A binder for this site on the SiaC family regulatory phosphoprotein domain-containing protein from Bacteroidota had to handle two kinds of chemistry at once. The mostly helical surface put greasy side chains, which favor burial, beside carboxylates, which are costly to take out of water. All the structures and binding outcomes here came from computation, and none was measured.

Target sequence: MEKLIIQPTHLTPEIKFSPDENIFTISGMSAPEDVRALYYPVIEWMNKFHEEALNGNFKVFNENNPLIFKIDLNYFNSASAKFLFDILLGLKKVADTGIPSIIEWYYEEDDIDMKEAGEDIAELVEMELKYIIKPSQT

Starting nanobody, numbered sequentially along the chain: DVQLQASGGGSVQAGGSLRLSCVASQNLSDFFIFGWYRQVPGSQRERVALIMGKYTVYAGSVEGRFTISRDNAKNSIYLQMNNLKPEDSAVYYCRARSDREYWGQGTQVTVSS

Co-folded model of the target and the binder:
């Protein structure tokens, strides 16, 4: 399956999905001027990833080598949140095919709002996230 | 400045119904998650219901009895509470989330046996 690589800008995240390398990362800032232009390719990639998983692909992922998906955003606006929700729903579908998955939600030590945003989204998606503290920059 | 005003609390007998309202000072499209929470004195505030777009989730103790909804035209979030029980007695708070969270003032719900 082809990689998805989206380079960051000042207002948009780096997105790097590479199943062969077990790299699944969304990082930086998400305040795009055109949220659909950024995230529709990501959703399309996730749909294909789910199709490949249904076909029995990606057996390299197992209990000792799970799929690790990292959401490491310093900021996201409300429009981006709706697409992050859809990405997590796509990951839930992939996990439901039998791929062991860990979803990591990063937040700075003093950014309780970011942690709580992850908790709210996780409740609505009905998924468990692993919350990872990173040092705050002062 | 975001303000949320909660109302609709009161006293009701067990088995009764109440509808809580929360009016936002800004367009509801500025937020992505809304919720209702409740607190009994001496306890932590607990989540009752969340809504994001068409998706909802409820605390197990209220599922099937409570319904969260929104009306964008009225900048309002609602909690319809049916078949109320004494254990539903609490102060109820509405919440809205964008890049940060905002809370309304509480509205008291008292359910008598």
């Amino acid at each position: 399956m082809e990689k998805l690589i989206i380079q960051p800008t000042h207002l948009t995240p780096e997105i790097k999905f590479s199943p062969d390398e077990n790299i699944f990362t969304i990082s930086g800032m998400s305040a795009p001027e055109d949220v659909r232009a950024l995230y529709y390719p990501v959703i399309e990639w996730m749909n294909k990833f789910h199709e490949e998983a249904l076909n029995g692909n990606f057996k390299v992922f197992n209990e000792n080598n799970p799929l690790i998906f990292k959401i490491d955003l310093n900021y996201f606006n409300s429009a981006s949140a709706k697409f992050l929700f859809d990405i997590l729903l796509g990951l839930k579908k992939v996990a439901d095919t039998g791929i062991p998955s860990i979803i990591e939600w990063y937040y700075e030590e003093d950014d309780i709002d970011m942690k709580e945003a992850g908790e709210d989204i996780a409740e609505l998606v009905e998924m468990e996230l692993k919350y990872i503290i990173k040092p705050s920059q002062t | 400045d975001v303000q949320l005003q909660a109302s609709g609390g009161g006293s009701v007998q067990a088995g009764g119904s109440l509808r809580l309202s929360c009016v936002a000072s800004q367009n509801l499209s500025d937020f992505f998650i809304f919720g209702w929470y409740r607190q009994v004195p001496g306890s932590q505030r607990e989540r009752v219901a969340l809504i994001m777009g068409k998706y909802t989730v409820y605390a197990g103790s209220v599922e099937g009895r409570f319904t969260i909804s929104r009306d964008n035209a009225k900048n309002s979030i609602y909690l319809q509470m049916n078949n109320l029980k004494p254990e539903d007695s609490a102060v109820y708070y509405c919440r809205a989330r964008s890049d940060r969270e905002y809370w309304g003032q509480g509205t008291q719900v008292t359910v008598s046996s």

Round 1 combined Arg97Leu and Asp99Gly in the binder's CDR3. Arg97 had formed salt bridges with target Glu116 and Asp120, lain against Ala117 and hydrogen-bonded to the Asp113 backbone, while Asp99 had touched target Tyr75. The pair was predicted to weaken binding greatly and was dropped. No reliable bound pose emerged, plausibly because leucine could not pair with the acids, though the flexible glycine may also have contributed.

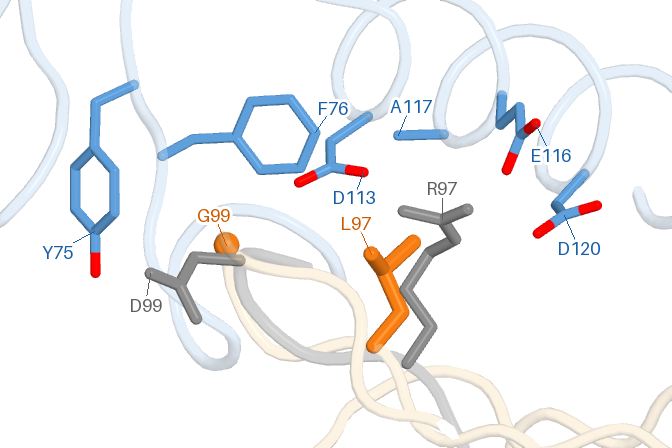
Arg97Leu and Asp99Gly near target Tyr75, Glu116 and Asp120, with old side chains gray, new ones orange and target residues blue. Each close-up shows one of several predicted models, with close polar atoms joined by dashes; only those that persist from model to model count as bonds in the text.

Round 2 tried Tyr55Val in CDR2 and Arg100Ser in CDR3. Tyr55 had rested on target Phe85 and Leu89, and Arg100 had only grazed target Asp113. This variant was expected to be a weaker binder, so the starting design stayed. Ser100 still grazed Asp113, while Val55 kept Phe85 but lost Leu89, suggesting that valine was too short to span the patch.

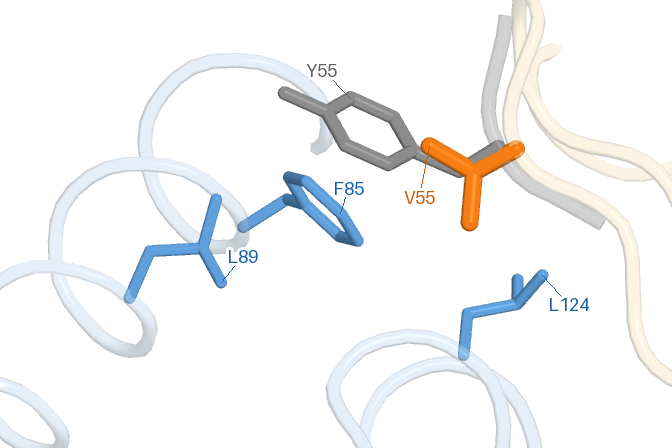
Tyr55Val with target Phe85, Leu89 and Leu124.

In round 3, Leu50Asn replaced a CDR2 residue lying against target Leu124, and Arg97Lys changed the partner of target Glu116 and Asp120. Predicted binding was much diminished, and neither mutation was kept. The complex was too uncertain to inspect, but either a polar amide against leucine or the loss of arginine's broad guanidinium group could have been responsible.

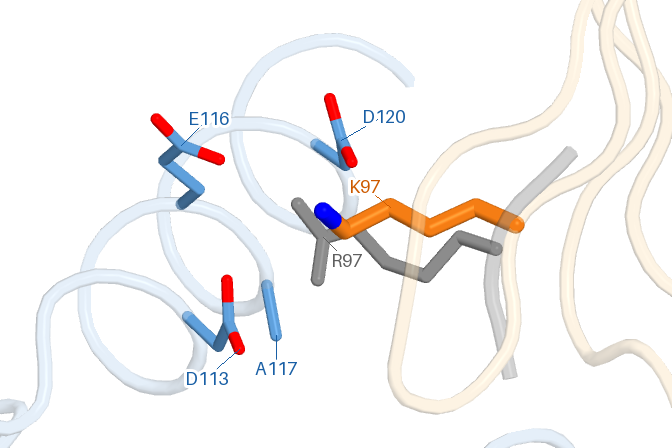
Arg97Lys with target Asp113, Glu116, Ala117 and Asp120.

Round 4 paired Ile33Tyr in CDR1 with Arg100Lys. Ile33 had sat against target Asp120 and Leu124, with Arg100 at the fringe near target Asp113. The variant was predicted to bind far more weakly and was discarded. With no dependable pose to check, crowding by the larger tyrosine was only a reasonable guess.

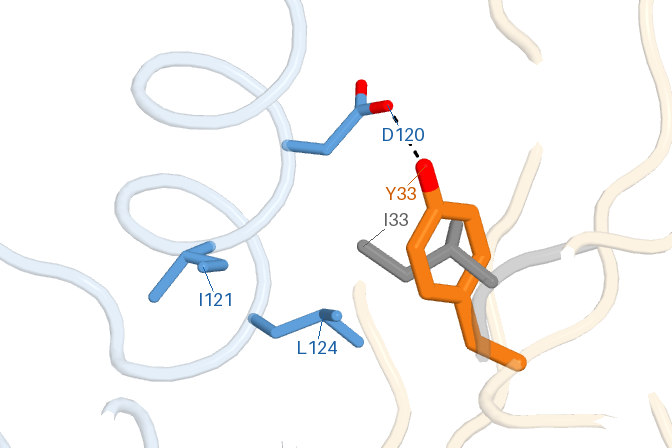
Ile33Tyr with target Asp120, Ile121 and Leu124.

Round 5 made a single CDR3 mutation, Arg95Thr, at a residue that had formed a salt bridge with target Asp120. It was predicted to boost binding greatly, giving a new best design so far. Thr95 had no persistent target contact. Elsewhere, binder Leu50 gained contact with Asp120, binder Glu101 came near that same like charge, and binder Asp99 left target Tyr75. These contacts did not readily explain the gain. Perhaps, with Arg97 already serving Asp120, another bulky cation had cost more in crowding and desolvation than it returned.

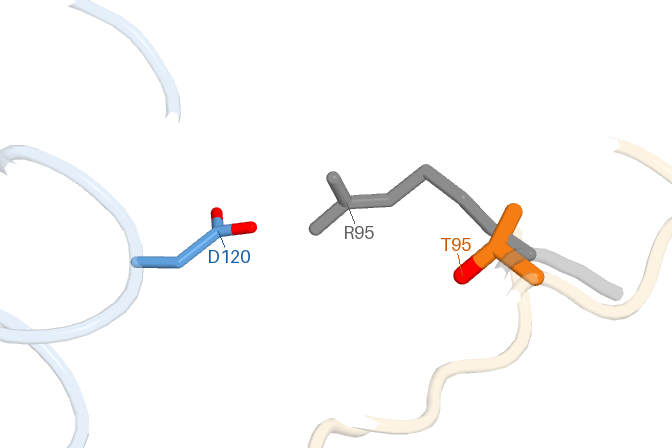
Arg95Thr with target Asp120.

With Thr95 carried forward, round 6 introduced Tyr55Leu and Arg97Phe. The tyrosine had covered target Phe85 and Leu89, and the arginine had bridged target Glu116 and Asp120. The result was expected to be a much weaker binder and was set aside. Its placement on the target was unresolved. Phenylalanine offered the acids no charge and leucine had less reach than tyrosine, so either could have hurt.

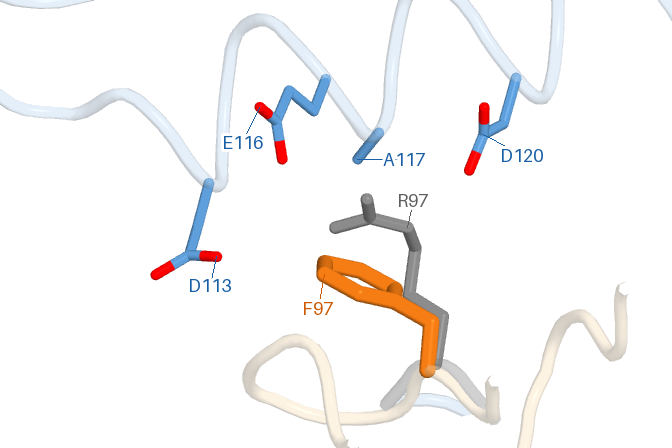
Arg97Phe, laid onto the earlier design's pose, with target Glu116, Ala117 and Asp120.

Round 7 changed CDR1 with Asp30Gly and Phe32Val. Asp30 had made a backbone hydrogen bond to target Ser78, while Phe32 had nestled among target Phe76, Ser78, Ala81, Lys82 and Ile121. Together they were predicted to diminish binding sharply, and both were dropped. No trustworthy pose remained. Valine probably underfilled the ring's space, and glycine may have loosened the loop.

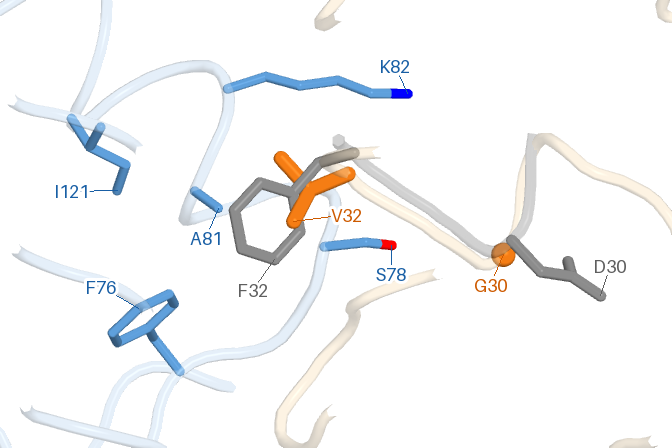
Phe32Val and Asp30Gly with target Phe76, Ser78, Ala81 and Ile121.

Round 8 tested Leu50Trp alone, where the leucine had touched target Asp120 and Leu124. Much weaker binding was predicted, so leucine stayed. The variant had no well-defined bound position, possibly because the rigid indole was too large for this spot, however hydrophobic it was.

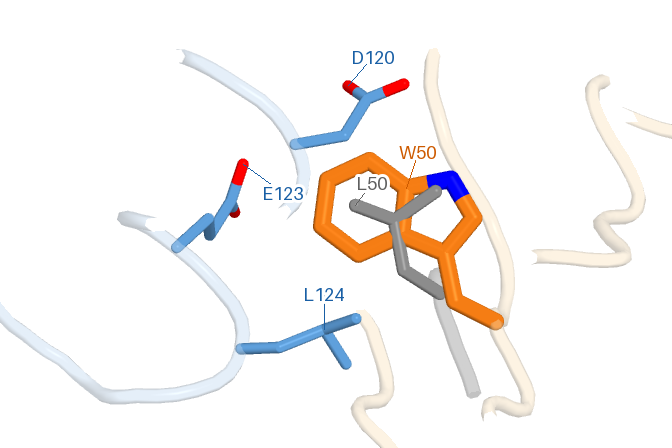
Leu50Trp with target Asp120, Glu123 and Leu124.

Phe32Ala and Thr56Asn came together in round 9. Phe32 had occupied the space between target Phe76 and Ile121, whereas Thr56 in CDR2 had merely brushed target Leu124. The variant was predicted to bind much more weakly and was not retained. Its contacts could not be assigned, but losing the well-packed ring seemed a likelier cause than the peripheral change.

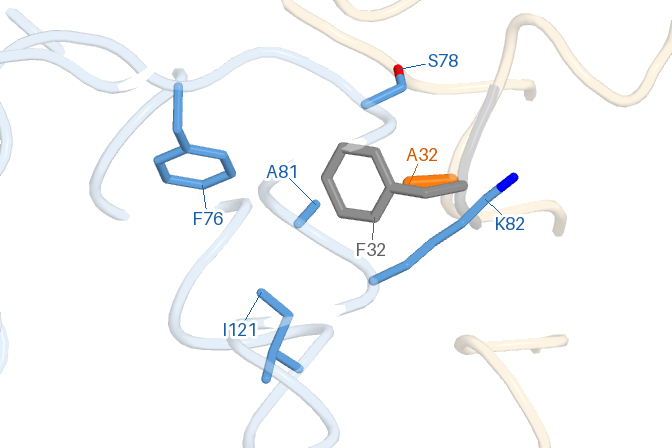
Phe32Ala, laid onto the earlier design's pose, with target Phe76, Ala81, Lys82 and Ile121.

Round 10 brought Asp30Lys, at the backbone link to target Ser78, and Arg97Trp, at the salt bridges to target Glu116 and Asp120. These mutations were predicted to weaken binding severely and were discarded. No convincing complex was modelled. Tryptophan presumably could not replace arginine's charge pairing, although the charge reversal in CDR1 might have mattered too.

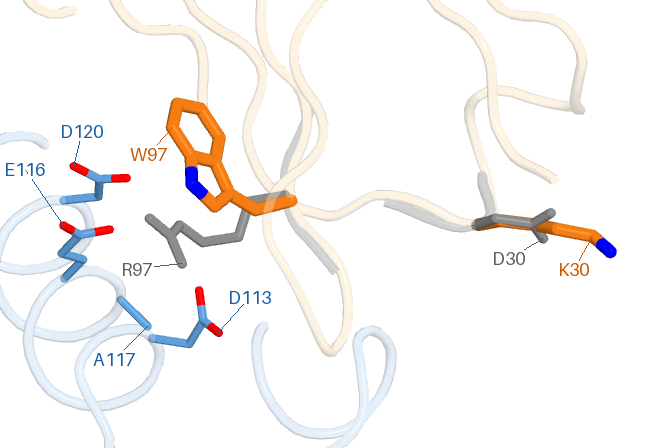
Arg97Trp and Asp30Lys, laid onto the earlier design's pose, with target Asp113, Glu116 and Asp120.

Round 11 combined Tyr55Arg with Glu101Asp. Tyr55 had lain on target Phe85 and Leu89, and Glu101 in CDR3 had sat near the like charges of target Glu116 and Asp120. A far weaker binder was expected, leaving the best design so far unchanged. The pose was uncertain, but arginine probably suited the greasy patch poorly, and aspartate retained the negative charge.

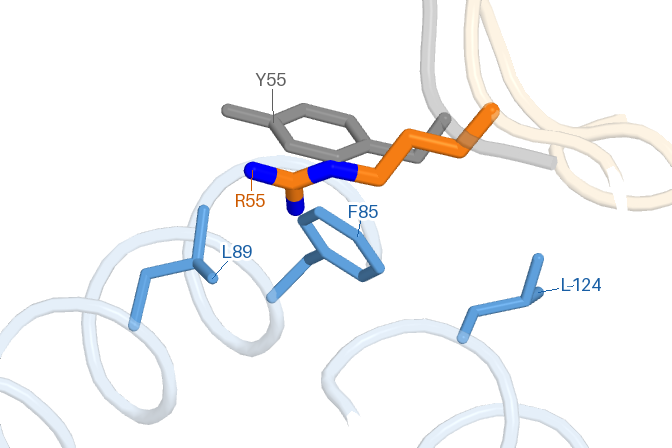
Tyr55Arg with target Phe85, Leu89 and Leu124.

Round 12 made only Phe32Ile, replacing the ring that had touched target Phe76, Ser78, Ala81, Lys82 and Ile121. This was predicted to diminish binding greatly, and phenylalanine was retained. Ile32 reached Phe76, Asn77, Ser78 and Ala81 but lost Lys82 and Ile121, and binder Asp30 lost its hydrogen bond to Ser78. New contacts from binder Met52 to target Ala81 and binder Arg100 to target Asp113 apparently did not compensate. The ring's length and flat shape seemed to matter beyond simple greasiness.

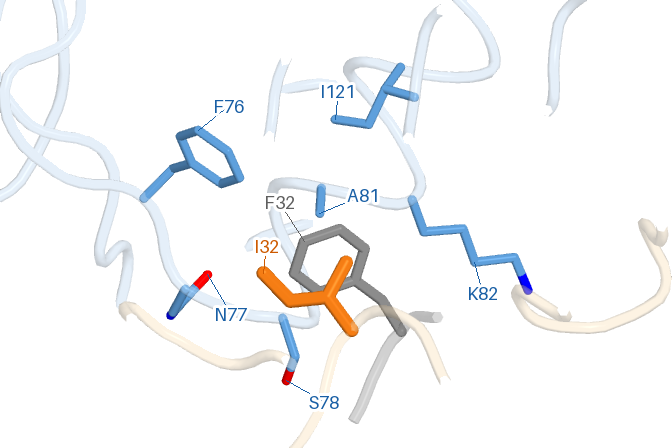
Phe32Ile with target Phe76, Asn77, Ser78, Ala81, Lys82 and Ile121.

Round 13 paired Ile33Val with Thr56Ser. Ile33 had contacted target Asp120, Ile121 and Leu124, and Thr56 had skimmed Leu124. The variant was predicted to bind more tightly and became the best design so far. Val33 kept Asp120 and Leu124 but gave up Ile121, Ser56 remained marginal, and framework Arg47 lost a salt bridge to target Asp120. Those losses did not explain the improvement. A tight space at position 33 would fit both this result and the tyrosine variant, but neither mutation was tested alone.

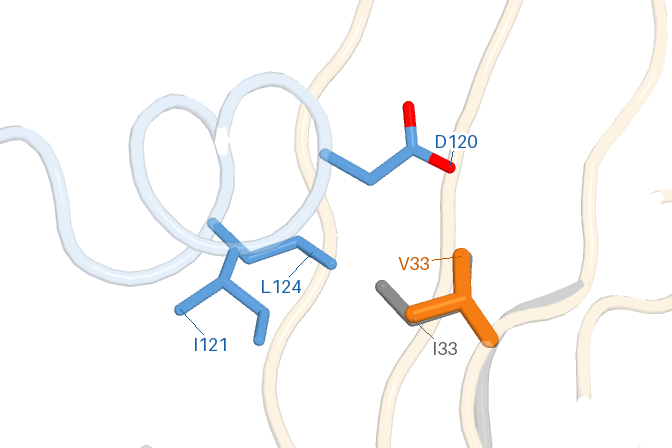
Ile33Val with target Asp120, Ile121 and Leu124.

Round 14 applied Arg97Lys by itself to that design, in which the arginine had lain along target Glu116 and Ala117 and paired with Glu116 and Asp120. Binding was predicted to weaken greatly, so arginine stayed. Lys97 held only the Asp120 salt bridge, while binder Arg47 regained its own bridge to that residue. Positive charge alone appeared insufficient, probably because lysine's compact ammonium group could not span the acids as guanidinium had.

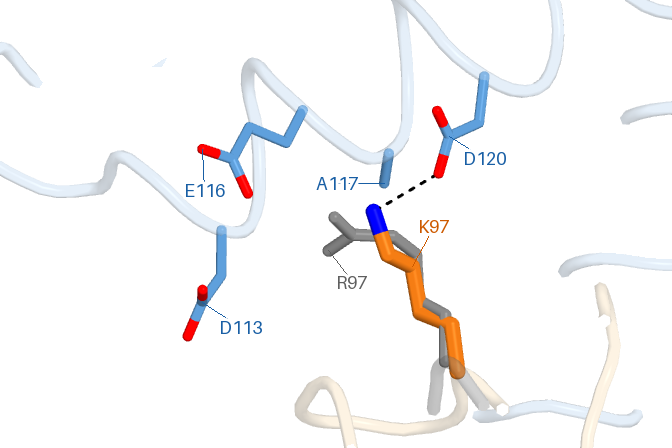
Arg97Lys with target Asp113, Glu116, Ala117 and Asp120.

Round 15 introduced Met52Leu and Gly53Asp in CDR2. Met52 had touched target Lys82, Phe85 and Leu124, while Gly53 had made no lasting contact. The pair was predicted to strengthen binding and was kept. Leu52 retained Phe85 and Leu124 but not Lys82, which Asp53 now lightly touched. The less flexible leucine may have been cheaper to fix in place, or the aspartate may have drawn weakly on the lysine's charge, but their effects could not be separated.

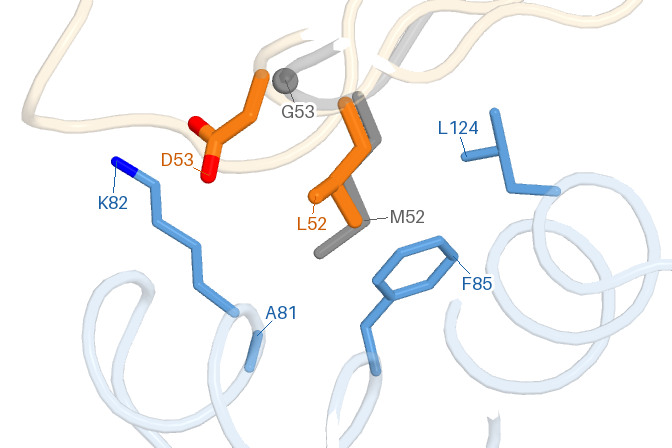
Met52Leu and Gly53Asp with target Ala81, Lys82, Phe85 and Leu124.

The best design overall carried Ile33Val, Met52Leu, Gly53Asp, Thr56Ser and Arg95Thr, and was expected to be a much stronger binder than the start, with a confidently modelled interface.

Final sequence: DVQLQASGGGSVQAGGSLRLSCVASQNLSDFFVFGWYRQVPGSQRERVALILDKYSVYAGSVEGRFTISRDNAKNSIYLQMNNLKPEDSAVYYCTARSDREYWGQGTQVTVSS

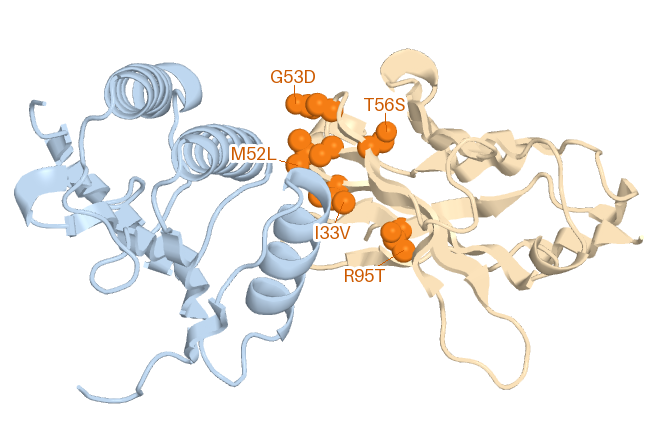
The whole final complex, with the target pale blue, the binder pale orange and side chains that differ from the start as orange spheres.

The predictions favored phenylalanine at binder position 32, reaching from target Phe76 to Ile121, and arginine at 97, spanning target Glu116 and Asp120. Even conservative replacements at these positions were predicted to be costly. Around target Leu124, they favored modest aliphatic side chains (binder Val33, Leu50 and Leu52, beside the untested Val57), with Tyr55 covering target Phe85 and Leu89. The backbone hydrogen bond from binder Asp30 to target Ser78 and the salt bridge from binder Arg47 to target Glu123 rounded out the modelled interface.

The predictions also favored threonine over arginine at 95, despite the lost salt bridge, and argued against tryptophan at 50. Less certainly, since the evidence came from paired mutations, they argued against a bulky ring at 33, a polar residue at 50, and a shorter or charged side chain at 55.